Side-chain changes in a nanobody designed against a DUF3173 domain-containing protein

The target was a DUF3173 domain-containing protein from Bacillota, and the sequence used, which may be one domain of it, was: MSVTICKDDLIEMGYKKYQAISLIRQAKAIMVHQKGCPYYNNKRLGRVPREVVEEILGVSFELEMSGINE

The binder was a nanobody (VHH) of 121 residues with the starting sequence: QVQLVESGGGLVQPGGSLRLSCAASGFNFENEIMNWVRQPPGKGLEWVSGILFDGSYTTYADSVEGRFTIIRDNDKKMVYLQMTSLKTEDTAVYYCARYGLRDDGGIKLHEGQGTQVTVSS

Modelled complex:
């Protein structure tokens, strides 16, 4: 899993399109307003940090695979 | 059009409890992440709590964790904030909110009119 995530990645994981959009919006808002990164104040930016999306969801995408080196 | 209407605020003593309500309409509520934010007197907006689409996961600012509980009812299109062990620093206007995008590409917060919570002796 890359260090960033986009709407299409979330849809492939099983989220509805509208849910994926809401997750991306929330992650951008966190980056701008809570983490002080105005780069993410951009409608055209389609990728956000995976770690922030994991915080919103309460999961780790890597841990769901039950990996060998976990 | 998006409408969010907060209620349930009031004056309470330190250590007291309040339950805030938010009625939502005009958007795909059951598929939106919902939030509570607050504005203390003379300060900017401060994020308080968030709740996932189905209510299965909730998040809280460190300052309120363990004291506040966010709840949603997708059938009634309601969000609640149960506040306990209130402190004077919790005094603020509380808003329920969703994040959207501005036409110029910026992030915007769609919120209601707010409800005043005052914690004072």
């Amino acid at each position: 899993m890359s260090v960033t995530i986009c709407k299409d990645d979330l849809i492939e994981m099983g989220y509805k399109k509208y849910q994926a959009i809401s997750l991306i919006r929330q992650a951008k808002a966190i980056m701008v307003h809570q983490k002080g990164c105005p780069y993410y104040n951009n409608k055209r930016l389609g990728r956000v940090p995976r770690e922030v999306v994991e915080e919103i969801l309460g999961v780790s995408f890597e841990l769901e695979m039950s990996g060998i080196n976990e | 059009q998006v409408q969010l209407v907060e209620s349930g605020g009031g004056l309470v003593q330190p250590g007291g409890s309040l339950r805030l309500s938010c009625a939502a309409s005009g958007f795909n509520f059951e598929n939106e992440i919902m939030n509570w934010v607050r504005q203390p007197p003379g300060k900017g907006l401060e994020w308080v709590s968030g709740i996932l689409f189905d209510g299965s996961y909730t998040t809280y600012a460190d300052s309120v964790e363990g004291r506040f509980t966010i709840i949603r009812d997708n059938d009634k299109k309601m969000v609640y904030l149960q506040m306990t062990s209130l402190k004077t620093e919790d005094t603020a206007v509380y808003y329920c909110a969703r994040y959207g995008l501005r036409d110029d590409g910026g992030i915007k917060l769609h919120e209601g009119q707010g409800t005043q919570v005052t914690v004072s002796s």

The site on the target was mostly helical, comprising Tyr18, Gln19, Ser22, Leu23, Arg25, Gln26, Lys28, Ala29, His33, Gln34, Tyr40, Glu55, Ile56 and Leu57. Loops contributed Tyr15, Lys16, Asn41, Asn42, Lys43 and Gly58. Numbering runs sequentially along each chain and follows no antibody scheme.

All structures and binding effects described here were computed, and none was measured. Each candidate was made from, and compared with, the best design up to that point, called the parent. Every change was in the binder.

As predicted here, changing Asn31 to Asp made binding no different. Both side chains lay against target Tyr18 and Gln19 and hydrogen-bonded to Gln19. Asp added a salt bridge to target Lys16, and binder Phe53 gained contact with target Tyr15. The new ion pair may have done little more than repay the cost of taking water from its charges. The starting design remained the parent.

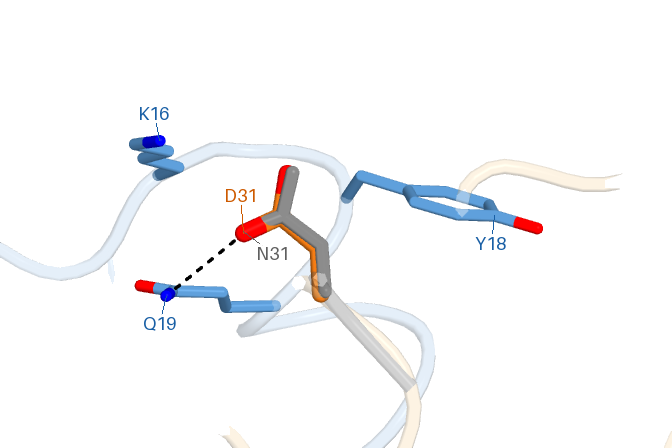
Binder Asn31 (gray) to Asp (orange), with target Lys16, Tyr18 and Gln19 (blue). Throughout, dashed lines are the polar contacts of just the one model drawn; only those that persist from model to model count as bonds in the text.

Arg98 to Asp, placed in the parent, seemed strongly unfavorable to predicted binding. Arg98 had sat close to target Arg25, so an acid might have turned repulsion into attraction, but the candidate could not be placed reliably on the target. Position 98 lies at the base of the third binding loop, and the arginine may have helped to hold that loop in shape. Arg98 was retained.

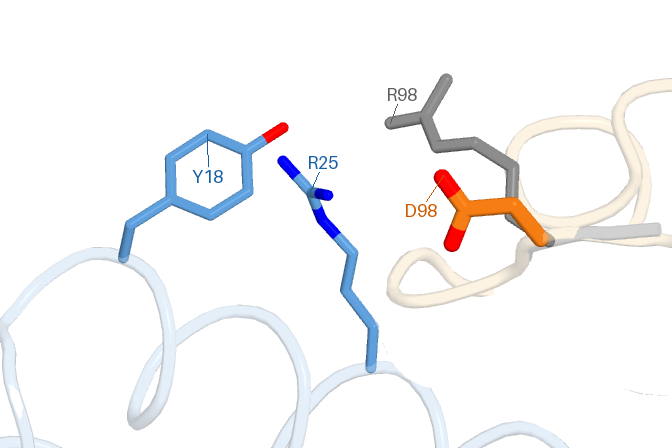
Binder Arg98 to Asp, laid onto the parent's pose, with target Tyr18 and Arg25.

With Tyr99 changed to Glu, the prediction was that binding would be severely compromised. The tyrosine had rested on target Gln26 and Ala29, whereas the glutamate candidate had no well-defined binding mode. A broad ring can cover the flat spot that an alanine leaves on a helix, and a flexible, charged side chain was probably a poor substitute. The change was discarded.

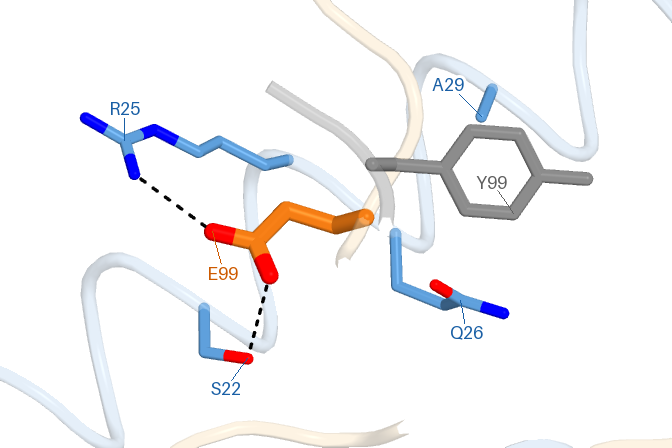
Binder Tyr99 to Glu, with target Ser22, Arg25, Gln26 and Ala29.

Given Asn31 to Asp together with Tyr57 to His, the candidate was expected to surpass the parent in binding. His57 kept the tyrosine's packing against target Ile56, Leu57 and Gly58 and added a hydrogen bond to the backbone of target Glu55. Asp31 again paired with target Lys16, and binder Phe53 again reached target Tyr15.

Because Asp31 alone had been neutral, the gain probably came from His57, alone or in combination with it. Backbone carbonyls near the end of a helix often lack partners, and the compact imidazole may have suited such a spot. Both changes were carried forward.

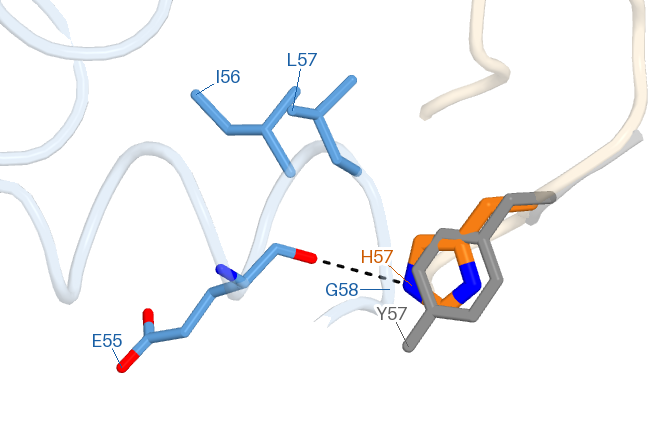
Binder Tyr57 to His, with target Glu55, Ile56, Leu57 and Gly58.

For Phe53 to His, the computed result was a loss of binding relative to the parent. Phe53 had packed against target Tyr15, Gln19 and Leu23, and histidine kept the latter two but lost Tyr15. Elsewhere, binder Tyr99 gained a backbone hydrogen bond to target Arg25 and binder Leu109 met target His33, without making up the difference. The smaller, more polar ring probably matched this largely nonpolar patch less well, and Phe53 stayed.

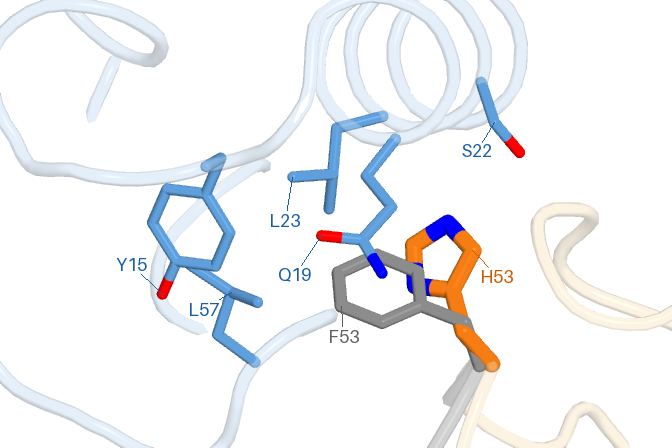
Binder Phe53 to His, with target Tyr15, Gln19, Ser22, Leu23 and Leu57.

Leu52 to Val appeared to leave predicted affinity where it was. Leucine had touched target Leu57, and valine touched both Ile56 and Leu57. Either aliphatic side chain seemed adequate for this hydrophobic surface, and the parent kept Leu52.

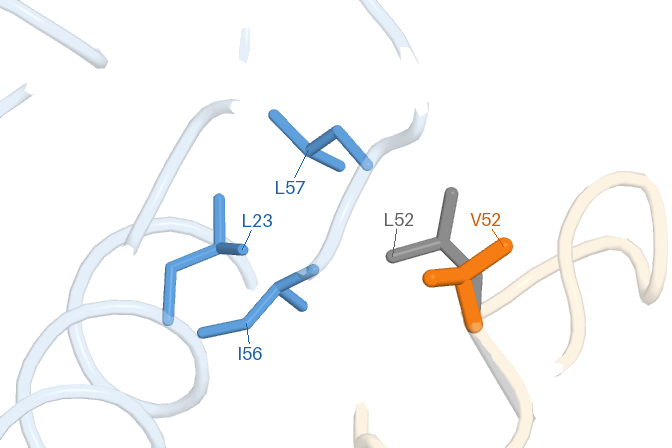
Binder Leu52 to Val, with target Leu23, Ile56 and Leu57.

According to the prediction, Phe53 to Ser made binding much weaker. With the ring that had covered target Tyr15, Gln19 and Leu23 removed, no dependable arrangement of the complex emerged. The order of Phe, then His, then Ser suggested that this position needed a large nonpolar surface. The change was not kept.

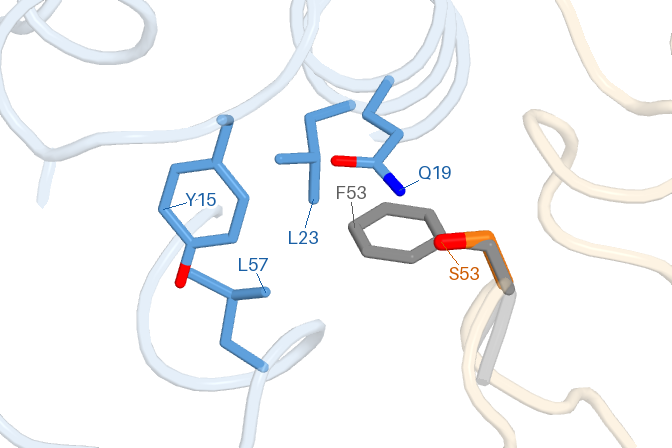
Binder Phe53 to Ser, laid onto the parent's pose, with target Tyr15, Gln19, Leu23 and Leu57.

Thr58 to Ser seemed inconsequential for modelled binding. Although next in sequence to binder His57, neither residue made lasting contact with the target, so the loss of a methyl group presumably had little to disturb. Thr58 remained.

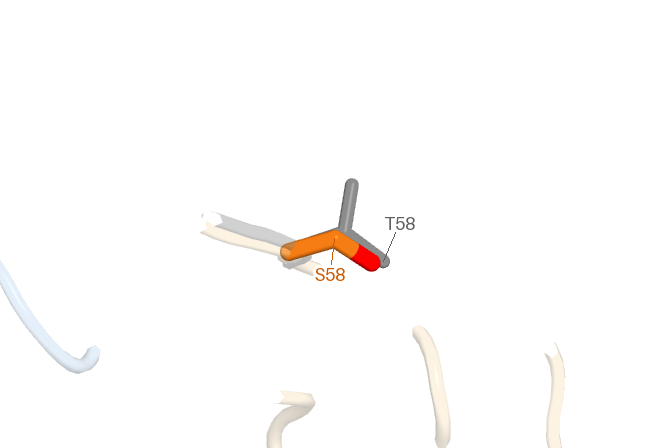
Binder Thr58 to Ser, with no target residue near enough to be drawn.

With Leu101 changed to Asp, the prediction was that binding would improve. Leucine had lain against target Lys43, and aspartate preserved that contact while forming a salt bridge with target Arg25. An acid probably suited a position between two basic residues better than a hydrocarbon did. This candidate became the parent.

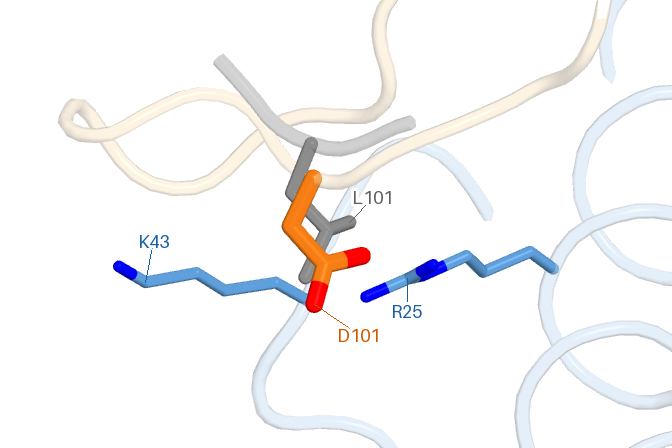
Binder Leu101 to Asp, with target Arg25 and Lys43.

Given Arg102 to Glu, the candidate was expected to bind about as well as the parent. Both residues only grazed target Lys43, although binder Asp101 gained some packing against target Arg25. The reversed charge produced no salt bridge, which suggested that merely placing an acid near a lysine was not enough. The parent was unchanged.

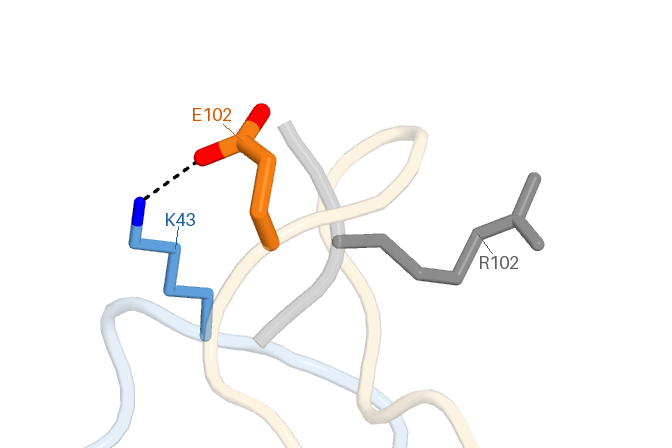
Binder Arg102 to Glu, with target Lys43.

For Glu30 to Asp combined with Asp103 to Glu, computed binding was on a par with that of the parent. The shorter residue at 30 lost a marginal contact with target Gln19, and either acid at 103 only brushed target Lys43. Both changes conserved charge at the rim of the interface, where side-chain length probably mattered little. Neither was adopted.

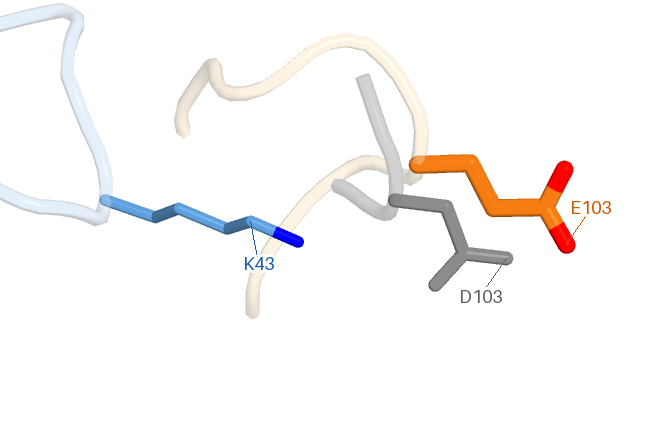
Binder Asp103 to Glu, with target Lys43.

Gly100 to Lys appeared to leave predicted affinity higher. Like glycine, lysine made only slight contact with target Arg25, but the close approach of binder Arg98 to that same arginine disappeared. A side chain at 100 may have stiffened or shifted the loop and eased this repulsion, although its own contacts did not explain the gain. Lys100 was carried forward.

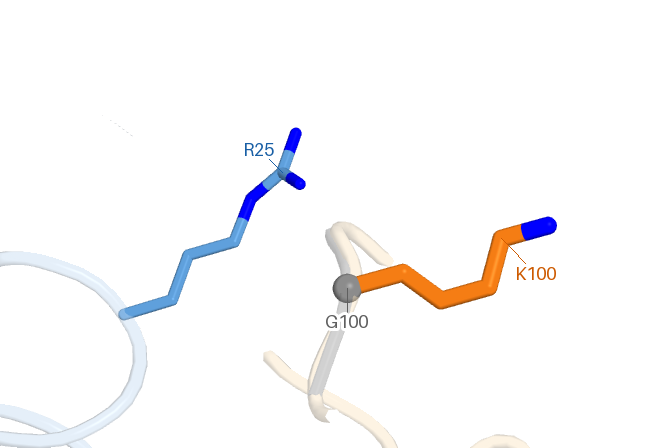
Binder Gly100 to Lys, with target Arg25.

Arg102 to Gly was predicted to make binding stronger. Contact with target Lys43 was marginal before and after, and so offered no explanation. Removal of positive charge was unlikely to be the whole reason, since glutamate here had been neutral in an earlier parent. Glycine may instead have allowed a backbone shape that neither larger residue could easily take. This candidate became the parent.

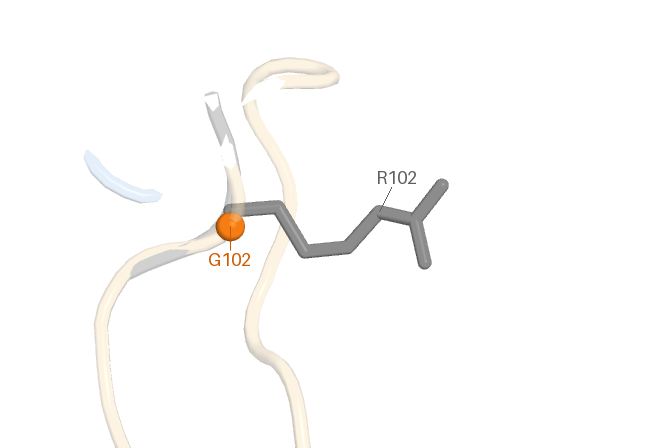
Binder Arg102 to Gly, with no target residue near enough to be drawn.

Lys100 to Arg, placed in the parent, seemed to have little consequence for predicted binding. Lysine had scarcely reached target Arg25, while arginine brought its positive charge close to it at no evident cost. That both long, basic residues served was consistent with an effect on loop shape more than with a specific contact. Lys100 stayed.

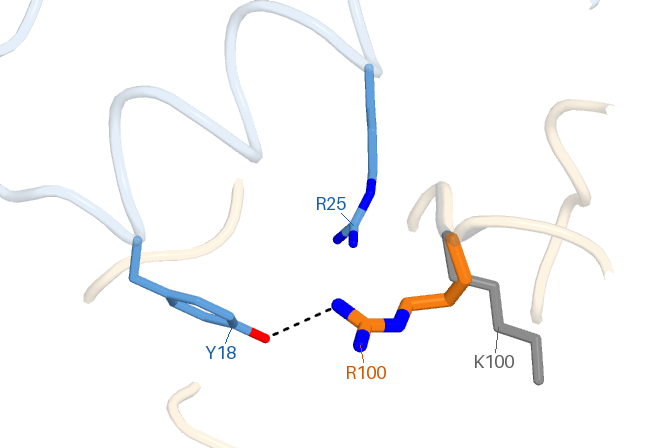
Binder Lys100 to Arg, with target Tyr18 and Arg25.

With Asn28 changed to Met, the prediction was that binding would be essentially untouched. In this parent Asn28 only skimmed target Tyr18. Methionine packed against that ring, and binder Arg98 gained a hydrogen bond to the same tyrosine. These additions brought no clear benefit, perhaps because holding a flexible side chain still cost as much as they returned. Asn28 was retained.

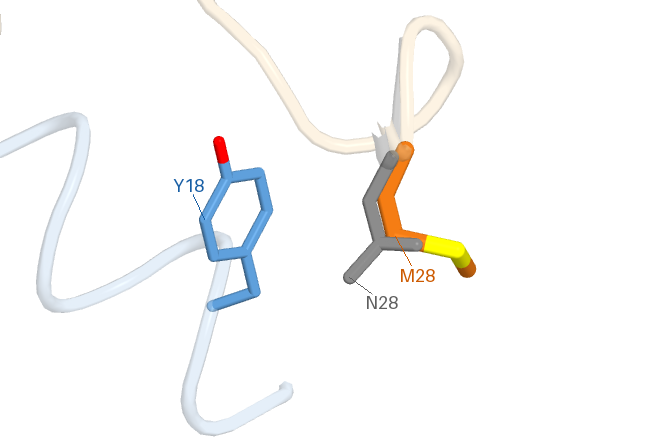
Binder Asn28 to Met, with target Tyr18.

Given Ile33 to Leu together with Asp101 to Leu, the candidate was expected to fall far short of the parent in binding. Leu33 kept the backbone hydrogen bond to target Ser22 and the packing against Leu23 and Gln26, and it also pressed on target Ser22 and Ile56. Leu101 still touched target Lys43 but lost the salt bridge to Arg25. Elsewhere, binder Glu32 gained a hydrogen bond to target Ser22 and a salt bridge to Arg25, binder Phe53 exchanged target Tyr15 for Ser22, and binder Ile107 lost contact with target Lys43.

The earlier comparison at 101 suggested that losing the acid accounted for part of the drop. The different branching of Leu33 may also have displaced its neighbors, but that change was never tested alone. Both changes were discarded.

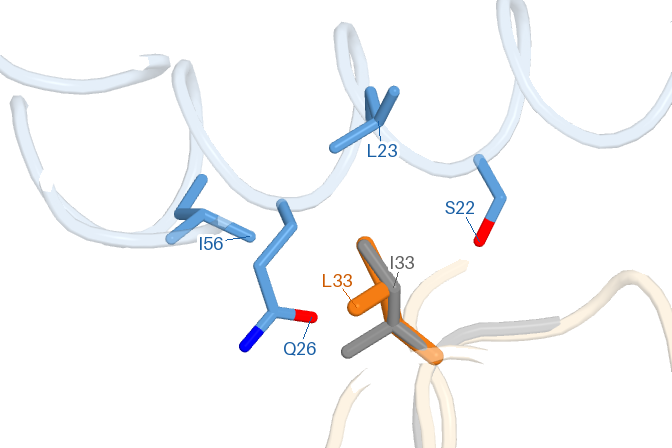
Binder Ile33 to Leu, with target Ser22, Leu23, Gln26 and Ile56.

The best design overall carried Asn31 to Asp, Tyr57 to His, Gly100 to Lys, Leu101 to Asp and Arg102 to Gly. It was predicted to bind far better than the starting design, and its interface was modelled with confidence.

Its sequence was: QVQLVESGGGLVQPGGSLRLSCAASGFNFEDEIMNWVRQPPGKGLEWVSGILFDGSHTTYADSVEGRFTIIRDNDKKMVYLQMTSLKTEDTAVYYCARYKDGDDGGIKLHEGQGTQVTVSS

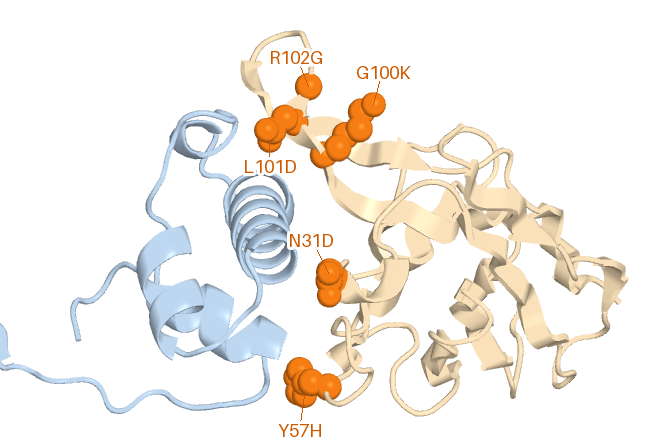
The whole final complex, with the target pale blue, the binder pale orange and the side chains that differ from the start as orange spheres.

Taken together, the predictions favored a binder that covered the target's helices with nonpolar and aromatic side chains. The clearest needs were a large hydrophobic ring at binder position 53, against target Tyr15, Gln19 and Leu23, and the tyrosine at 99, over target Gln26 and Ala29. Binder Ile33 lay on target Leu23 and Gln26, and either Leu or Val at 52 served against target Leu57. Hydrogen bonds present in both the starting and final designs joined binder Asn35 to target Gln26 and, through backbone groups, binder Ile33, Gly105 and Ile107 to target Ser22, Lys43 and Asn41, respectively.

Around that core, the predictions favored an aspartate at binder position 101 to pair with target Arg25, and a histidine at 57 to reach the backbone of target Glu55. The histidine was tested only alongside Asp31, whose bridge to target Lys16 was neutral by itself. In the third binding loop they favored Lys or Arg at 100 and Gly at 102, possibly for reasons of conformation. They disfavored smaller polar residues at 53, an acid in place of Arg98 or Tyr99, and leucines at 33 and 101 together. Conservative changes at the rim brought no predicted gain, and an acid near a basic target residue was no guarantee of one.